Q: What surface does the binder cover on DarP, a dual-action ribosomal maturation protein from unclassified Gammaproteobacteria? The binder is a nanobody, numbered sequentially along its chain.

Target, possibly one domain of the protein: MLDPVNEQPEKPSKTRRKKDMIALQKLGETLVNLPKSQLAKIPVPDELLEAVTVARSLKDHEAKRRQFQYIGKIMREIDPEPIKAALRKIESNSEANTVQFHQAEQWREKLIANGDDALQELLGIYPQLDRQSMRQLIRKAQYDRAHTKNSGAATMLFRCVRELLDN

Starting nanobody: QVQLVESGGGLVQAGGSLRLSCVVSGSIFLFYQIGWYRQAPGKQRELVAAINSFGNTEYVDSVKGRFTISKDNAKKTVYLQMNSLKPEDTADYFCNLESILNPGESVWGQGTQVTVSS

A model of the two together, with the target as the first chain:
């Protein structure tokens, strides 16, 4: 009477295993798509790293698809949690870097536009900054903007503010 | 908080084309997959096409060669271009965003109806 129409050949534990295997394969594929600098931060076991490296070099679509399946197989034989933890750290750092980048841009523009008033405001937040050095950069960046020049002062001002935000 | 809004559905004759849009609002994960799913009356919801944060795509066999998934990161929008539509493609189409790191943590849109007349 209440027999599942589609479930007799595919039991619930089988369906759960398939979903888990797909998730592990997608996690492994993420490793293939990372920049090398990010991949280096992830504790990838040797066998998996070798498989990922091969996948990154493949151009043929069918060969790459088969390599992704092989990576998925390796992923099922290891503990994925250290890899997930490293990826979460990359995700968190990316969000923080984006916020600090925009804050540094906003401060640079405010300092160029408002000069000493903006510098006084920044000093209120970071009293240890070098006021004389910062004022000289601001004046140089203001001069550059007024004369359509690029001495690099605006770039240096951004870097100085970025370093303050990192503390 | 993430929200998904689908649009672009409607009535079209067999052989015609439609383009569905899924606009994503809010902060999204760095490692994600966005998929288009469809559900005909009395049927289970099925994956149609998916695209991940790196631009890699996948399709169910029944739509390969006819449908194309793509994304525009600047507009935070995922598209499903549907060509050579058949009456069998008639369904509600839903957009889904899923985290790669936390499978099962997903967000669904409200759906958009596609009707293909013969």
């Amino acid at each position: 009477m209440l027999d599942p129409v589609n479930e007799q050949p595919e039991k619930p534990s089988k369906t759960r295993r398939k979903k888990d295997m797909i998730a592990l394969q997608k996690l492994g594929e993420t490793l293939v798509n990372l920049p090398k600098s990010q991949l280096a931060k992830i504790p990838v076991p040797d066998e998996l790293l070798e498989a990922v490296t091969v996948a990154r070099s493949l151009k043929d679509h069918e060969a790459k698809r088969r390599q992704f399946q092989y990576i998925g197989k390796i992923m099922r034989e290891i503990d994925p949690e250290p890899i997930k933890a490293a990826l979460r750290k990359i995700e968190s750092n990316s969000e923080a870097n984006t916020v600090q980048f925009h804050q540094a841009e906003q401060w640079r523009e405010k300092l160029i536009a408002n000069g000493d008033d903006a510098l006084q405001e920044l000093l209120g937040i970071y009293p240890q900054l070098d006021r004389q050095s910062m004022r000289q950069l601001i004046r140089k960046a203001q001069y550059d903007r007024a004369h359509t020049k690029n001495s690099g002062a605006a770039t240096m001002l951004f870097r100085c503010v970025r370093e303050l935000l990192d503390n | 908080q993430v929200q998904l809004v689908e649009s672009g559905g409607g009535l079209v004759q067999a052989g015609g084309s439609l383009r569905l849009s899924c606009v994503v609002s809010g902060s999204i994960f760095l490692f994600y997959q966005i998929g288009w799913y469809r559900q005909a009356p009395g049927k289970q919801r099925e994956l149609v096409a998916a695209i991940n944060s790196f631009g890699n795509t996948e399709y169910v066999d029944s739509v390969k060669g006819r449908f194309t998934i793509s994304k525009d990161n600047a507009k935070k929008t995922v598209y499903l271009q549907m060509n050579s539509l058949k009456p069998e493609d008639t369904a509600d189409y839903f957009c889904n965003l899923e985290s790669i790191l936390n499978p099962g943590e997903s967000v669904w849109g409200q759906g958009t109806q596609v009707t293909v007349s013969s």

A: It covers two mostly helical stretches, target A23 to L34 and L87 to E91, where hydrophobic side chains lie among charged ones. The nanobody's F31 bridges the two, its CDR2 meets target K26, T30 and N33, and its CDR3 reaches target A23, K26, L87 and R88. All structures and binding effects here are computed, not measured, and may be mistaken.

Q: Each mutant is compared with the parent, the best nanobody so far. Is predicted binding diminished in F31->Y/F54->S?

A: Yes, diminished. In CDR1, Y31 keeps target T30, L34, L87 and E91 but loses I90 and the backbone hydrogen bond to E91. In CDR2, S54 keeps target N33 but loses T30, and the pose shifts. Both mutations add polarity where a phenylalanine packs, so either could be responsible.

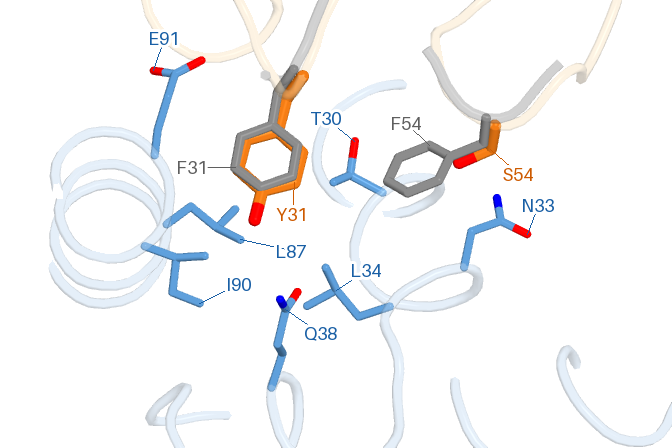
F31->Y/F54->S near target T30, N33, L34, L87, I90 and E91, with old side chains gray, new ones orange and target residues blue. These views use one predicted model apiece and draw its polar contacts as dashes; the text counts only contacts that most of the models share.

Q: Predict the effect of I100->E/N102->W on complex formation.

A: It is predicted to be strongly disfavoured. In the parent's CDR3, I100 packs against target K26 and N102 hydrogen-bonds to target R88. The mutant has no reliable pose, so its contacts are unknown. A charge at a packing position or the bulk of tryptophan might be the obstacle.

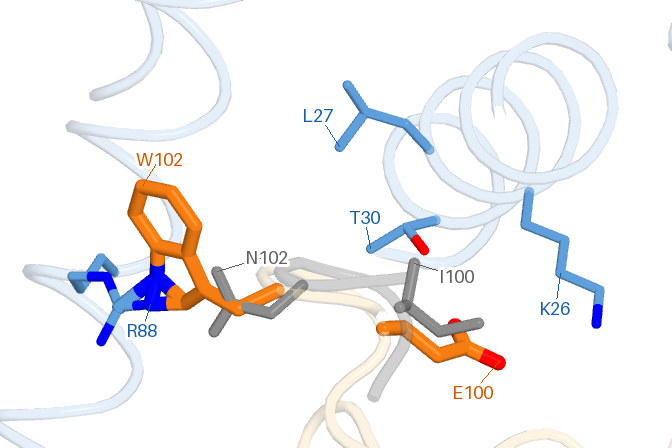
I100->E/N102->W with target K26, L27, T30 and R88.

Q: Is F54->N/L101->E likely to strengthen binding?

A: No, it probably weakens it greatly, and no dependable placement emerges. The parent's F54 lies against target T30 and N33, and its L101 against target L87 and R88. Glutamate might seem to suit that arginine, but the mutant gives up hydrophobic side chains on both stretches at once.

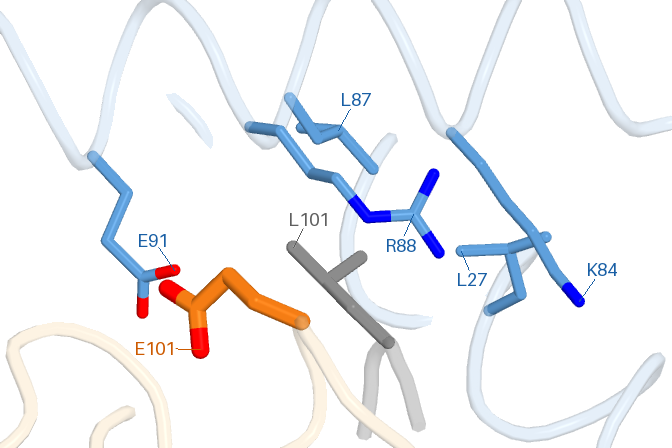
L101->E laid onto the parent's pose, with target L27, K84, L87, R88 and E91.

Q: Claim: E58->R/I100->T is a better predicted binder than the parent. Agree or disagree?

A: Disagree; it is predicted to bind worse. E58 in CDR2 forms a salt bridge with target K26, whereas R58 puts a positive charge beside that lysine. T100 still packs on the same lysine. Repulsion is the natural suspect, though the mutations are not separated.

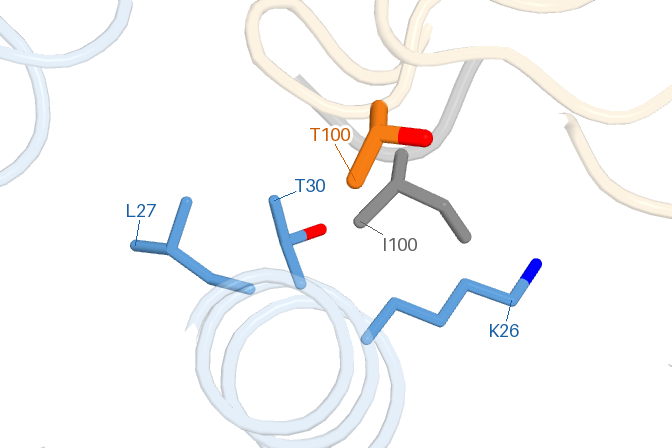
I100->T with target K26, L27 and T30.

Q: In what direction, if any, would I100->F move predicted binding?

A: Downward. Like the isoleucine, F100 rests against target K26, but the pose shifts. The ring gains no new partner, and may be hard to accommodate in this parent.

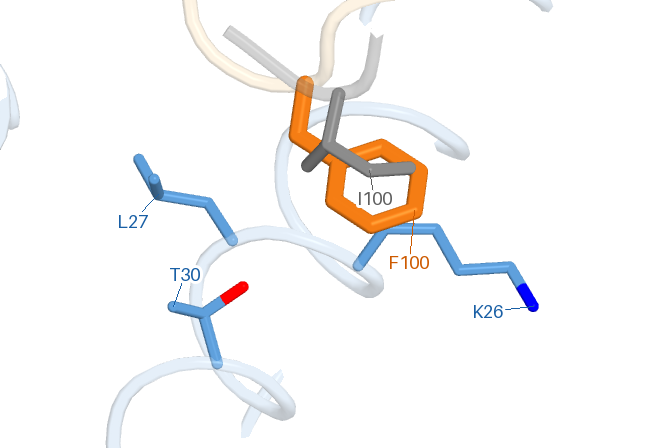
I100->F with target K26, L27 and T30.

Q: Compare F29->A/I100->R with the parent: which is expected to bind more tightly?

A: The parent. Its F29, in CDR1, only grazes target E91, while its I100 packs on target K26. Arginine would bring like charge toward that lysine, but the mutant's pose is too uncertain to confirm this.

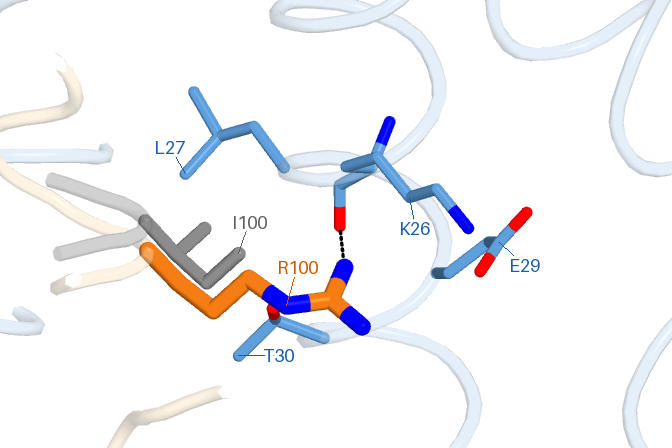
I100->R with target K26, L27, E29 and T30.

Q: Is predicted binding diminished in F54->E/L101->G?

A: Yes, greatly, and the complex cannot be modelled with confidence. Glutamate replaces the ring that covers target T30 and N33, and glycine removes the side chain lying on target L87 and R88. Lost packing is plausible at both positions, and glycine may also loosen CDR3.

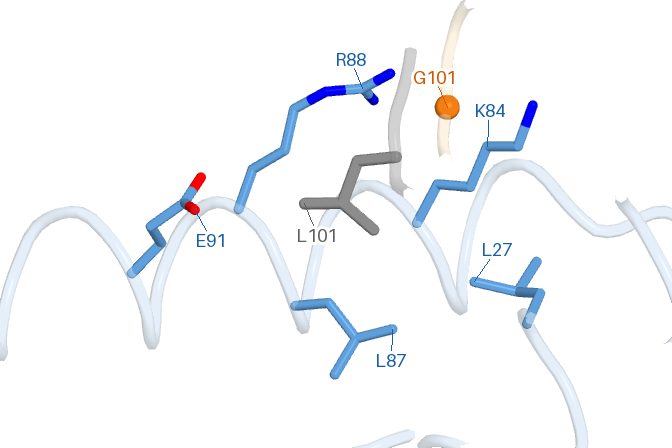
L101->G laid onto the parent's pose, with target L27, K84, L87, R88 and E91.

Q: What does F29->P/I100->V do to complex formation?

A: It is predicted to favour it, so this mutant becomes the parent. P29 skims target E91, as phenylalanine does. V100 packs against target L27 instead of K26, a hydrophobic match, and the nanobody's L101 gains target K84. Proline might also stiffen CDR1, so the credit cannot be assigned.

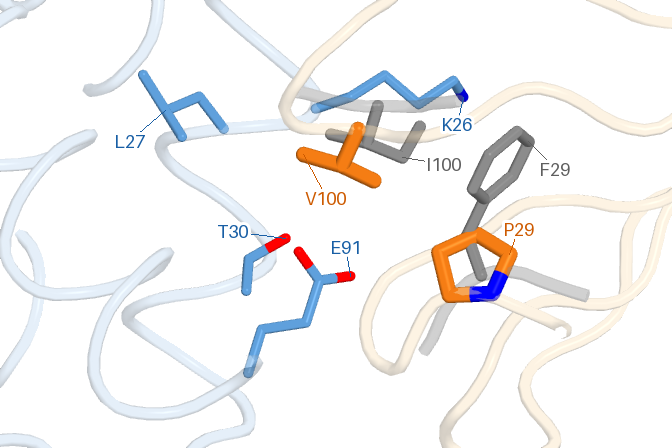
F29->P/I100->V with target K26, L27, T30 and E91.

Q: Is L30->F/V100->S likely to strengthen binding?

A: No, it probably weakens it a great deal. In this parent, L30 of CDR1 packs on target I90, E91 and S94. F30 keeps the last two and the backbone hydrogen bond to E91, but loses I90. S100 leaves target L27 and only brushes T30, while the nanobody's L101 loses target K84. Hydrophobic contact thus thins on both stretches.

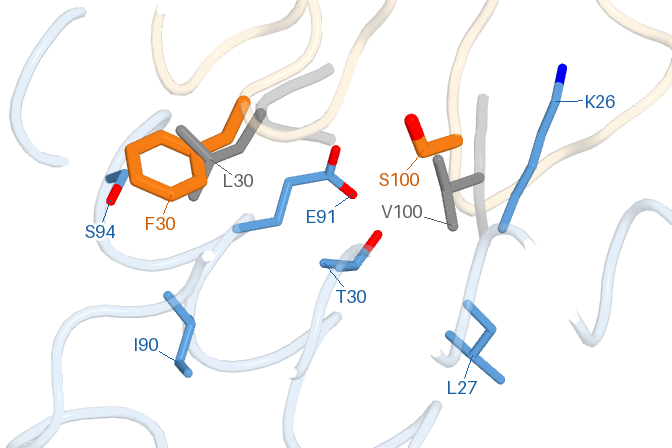
L30->F/V100->S with target K26, L27, T30, I90, E91 and S94.

Q: Claim: P29->A/P103->I outdoes the parent in predicted binding. Agree or disagree?

A: Disagree; it comes out worse. Position 29 still grazes target E91, position 103 in CDR3 still packs on target A23, and the nanobody's L101 even gains target E91. The contacts do not explain the decline; removing two prolines may leave the loops less well ordered.

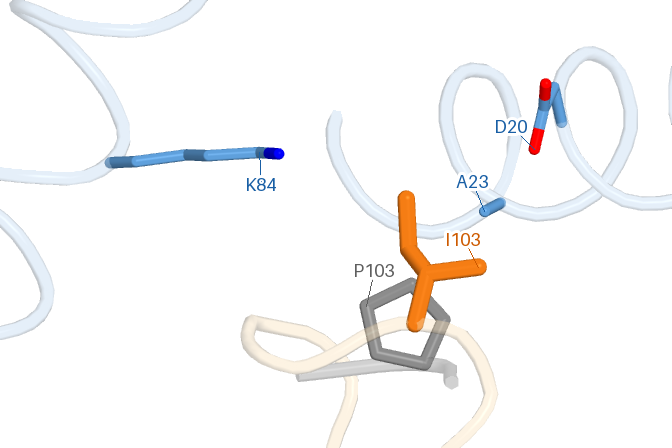
P103->I with target D20, A23 and K84.

Q: Which way, if any, would L30->I/F54->L move predicted binding?

A: Sharply downward. I30 retains target E91 and S94 and the backbone hydrogen bond, but loses I90. L54 retains target N33 but loses T30. Both side chains remain hydrophobic, which suggests that shape and reach matter as well.

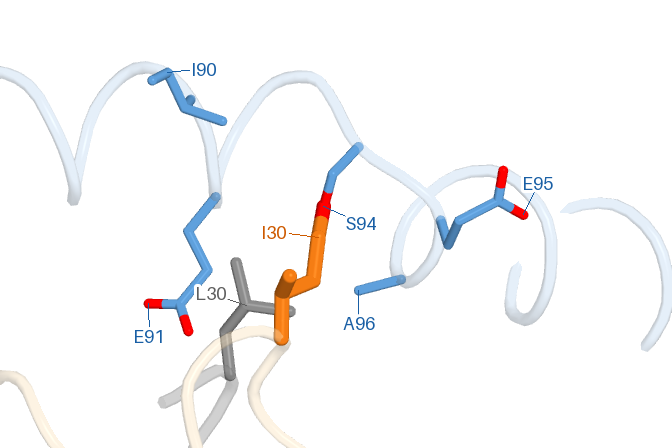
L30->I with target I90, E91, S94, E95 and A96.

Q: Which is expected to bind more tightly, L30->I/N56->D or the parent?

A: The parent. I30 again loses target I90, D56 in CDR2 preserves the asparagine's hydrogen bond to target N33, and the pose shifts. The decline is smaller than with L30->I/F54->L, hinting that F54->L costs more than N56->D.

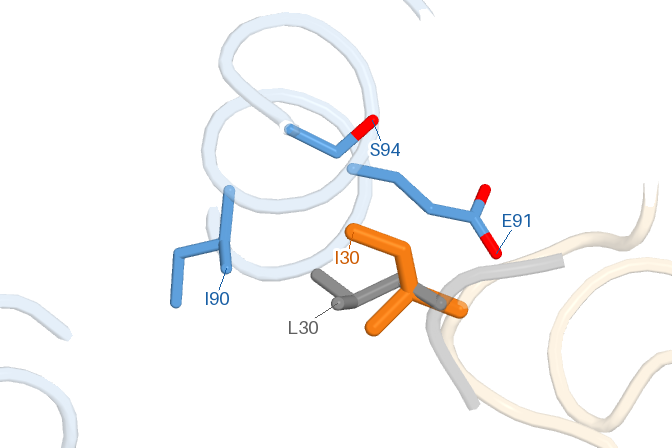
L30->I with target I90, E91 and S94.

Q: Is predicted binding diminished in N102->G?

A: No, it is about the same, and the parent stays. Here N102 has only marginal contact with target R88. G102 has no lasting contact, and the nanobody's P103 loses target A23. The asparagine seems to contribute little in this parent.

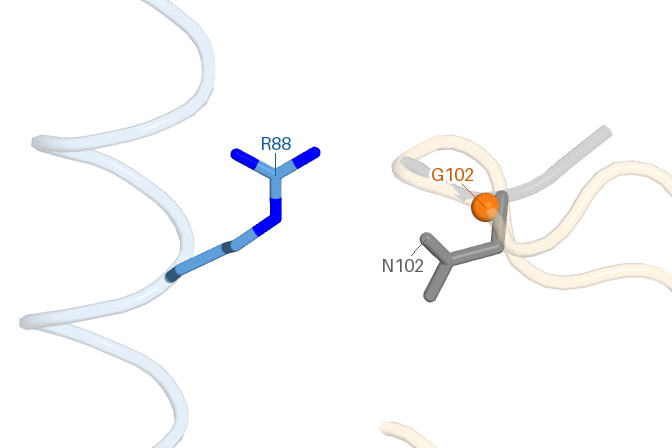
N102->G with target R88.

Q: Predict the effect of S27->R/E98->F on complex formation.

A: It is predicted to be favoured, and both mutations carry forward. Neither old residue touches the target consistently. R27 in CDR1 forms salt bridges with target E91 and E95, and F98 in CDR3 packs on target I22, A23 and K26. The pose shifts, and the nanobody's V100 adds target K26. Charge pairing at one edge and nonpolar packing at the other could both help.

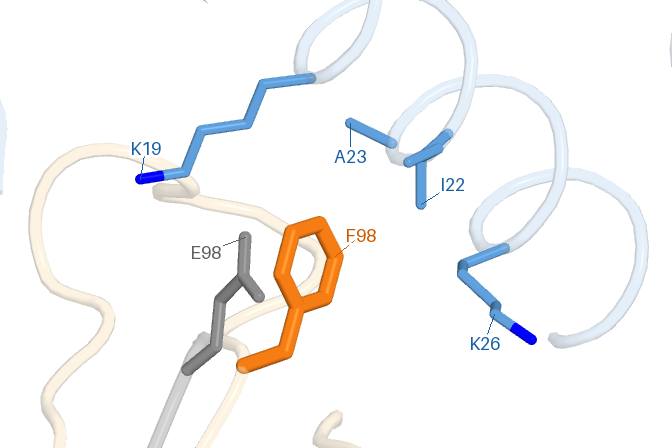
E98->F with target K19, I22, A23 and K26.

Q: Is F54->P/L101->Y likely to strengthen binding?

A: No, it probably weakens it severely. In this parent F54 covers target T30, N33 and L34; P54 keeps only N33. Y101 still packs on target K84, L87 and R88, moves its backbone hydrogen bond from R88 to K84, and adds a hydrogen bond to E91. The pose shifts, with the nanobody's F31 and Q33 gaining packing on target I90 and K26 respectively. Those gains may fail to offset the lost ring or a CDR2 distorted by proline.

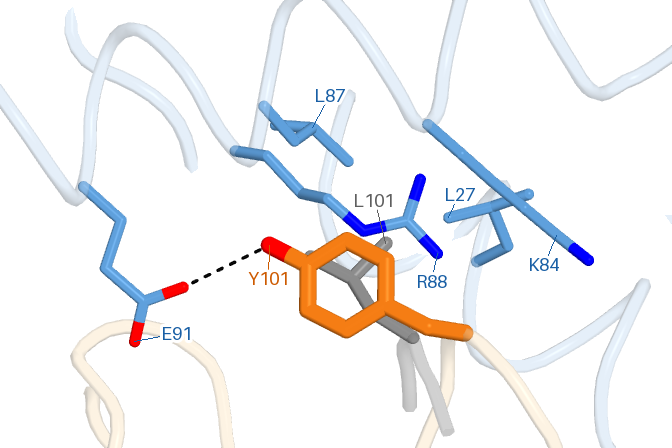
L101->Y with target L27, K84, L87, R88 and E91.

Q: Claim: F54->Y/F98->I is predicted to bind better than the parent. Agree or disagree?

A: Disagree; predicted binding is worse. Y54 holds target N33 and L34 but loses T30. I98 makes no steady contact where phenylalanine reaches target I22, A23 and K26, perhaps because it is shorter. The pose shifts, and the nanobody's R27 loses its salt bridge to target E95.

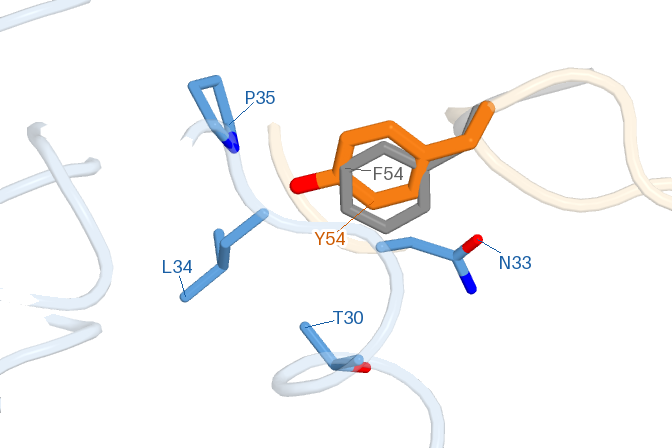
F54->Y with target T30, N33, L34 and P35.

Q: In what direction, if any, would V100->F move predicted binding?

A: Upward, making this the parent. F100 packs on target K26 and L27, as valine does, while the nanobody's L101 gains target L27 and its F98 loses target K26. Phenylalanine here is unfavourable in the starting nanobody, where it packs on the lysine alone. The intervening mutations may position the ring to cover the leucine too.

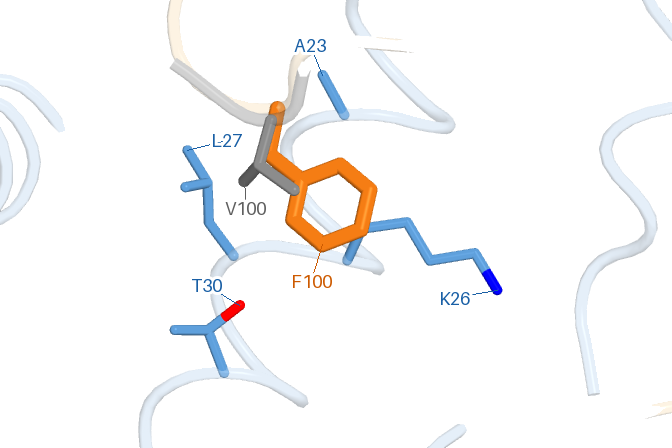
V100->F with target A23, K26, L27 and T30.

Q: Compare F98->D/P103->Q with the parent: which is expected to bind more tightly?

A: The parent, by far. Its F98 packs on target K19, I22 and A23, and its P103 on K19 and A23. D98 has no persistent contact, and Q103 merely brushes target K84. The nanobody's L101 loses target L27, although its F31 gains target I90. Polar side chains appear to be poor cover for the patch around target A23.

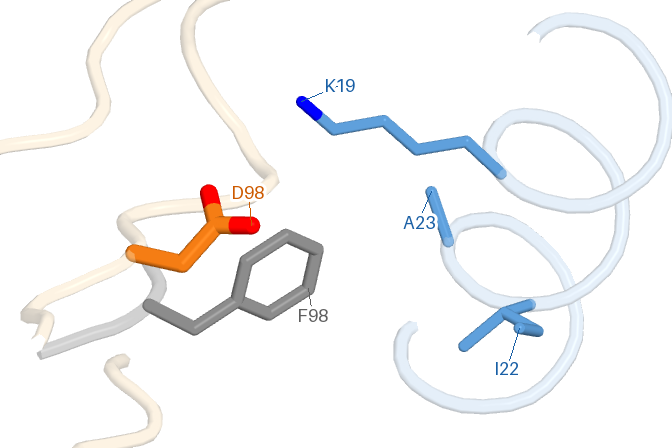
F98->D with target K19, I22 and A23.

Q: Which design is best overall?

A: The one carrying S27->R/F29->P/E98->F/I100->F. It is predicted to bind far better than the starting nanobody, with a confidently modelled interface.

Final nanobody: QVQLVESGGGLVQAGGSLRLSCVVSGRIPLFYQIGWYRQAPGKQRELVAAINSFGNTEYVDSVKGRFTISKDNAKKTVYLQMNSLKPEDTADYFCNLFSFLNPGESVWGQGTQVTVSS

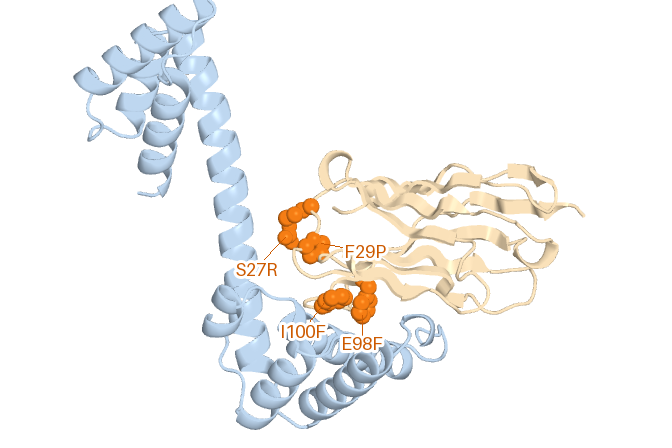
The whole final complex, with the target pale blue, the nanobody pale orange and side chains that differ from the start as orange spheres.

Q: What does this target want from a binder?

A: The predictions favor hydrophobic cover across both stretches. In CDR3, that means phenylalanine at 98 and proline at 103 over target K19 and A23, phenylalanine at 100 on target K26 and L27 once the pose suits it, and leucine at 101 bridging target L27 and L87. In CDR1, leucine at 30 reaches target I90, and phenylalanine at 31 spans target T30, L34 and L87. In CDR2, phenylalanine at 54 covers target T30, N33 and L34; every replacement with a usable pose loses T30.

Polar partners complete the modelled interface: the nanobody's R27 pairs with target E95, its E58 and Q33 with target K26, its N56 with target N33, and its L30 backbone with target E91. Its N102 bonds to target R88 but looks dispensable in an earlier parent.

The predictions argue against positive charge beside target K26, polar or tiny side chains at the packing positions, and assuming that similar hydrophobic residues are interchangeable. Most of this rests on paired mutations, so individual contributions remain inferences, and position 100 shows that a preference can reverse as the rest of the binder changes.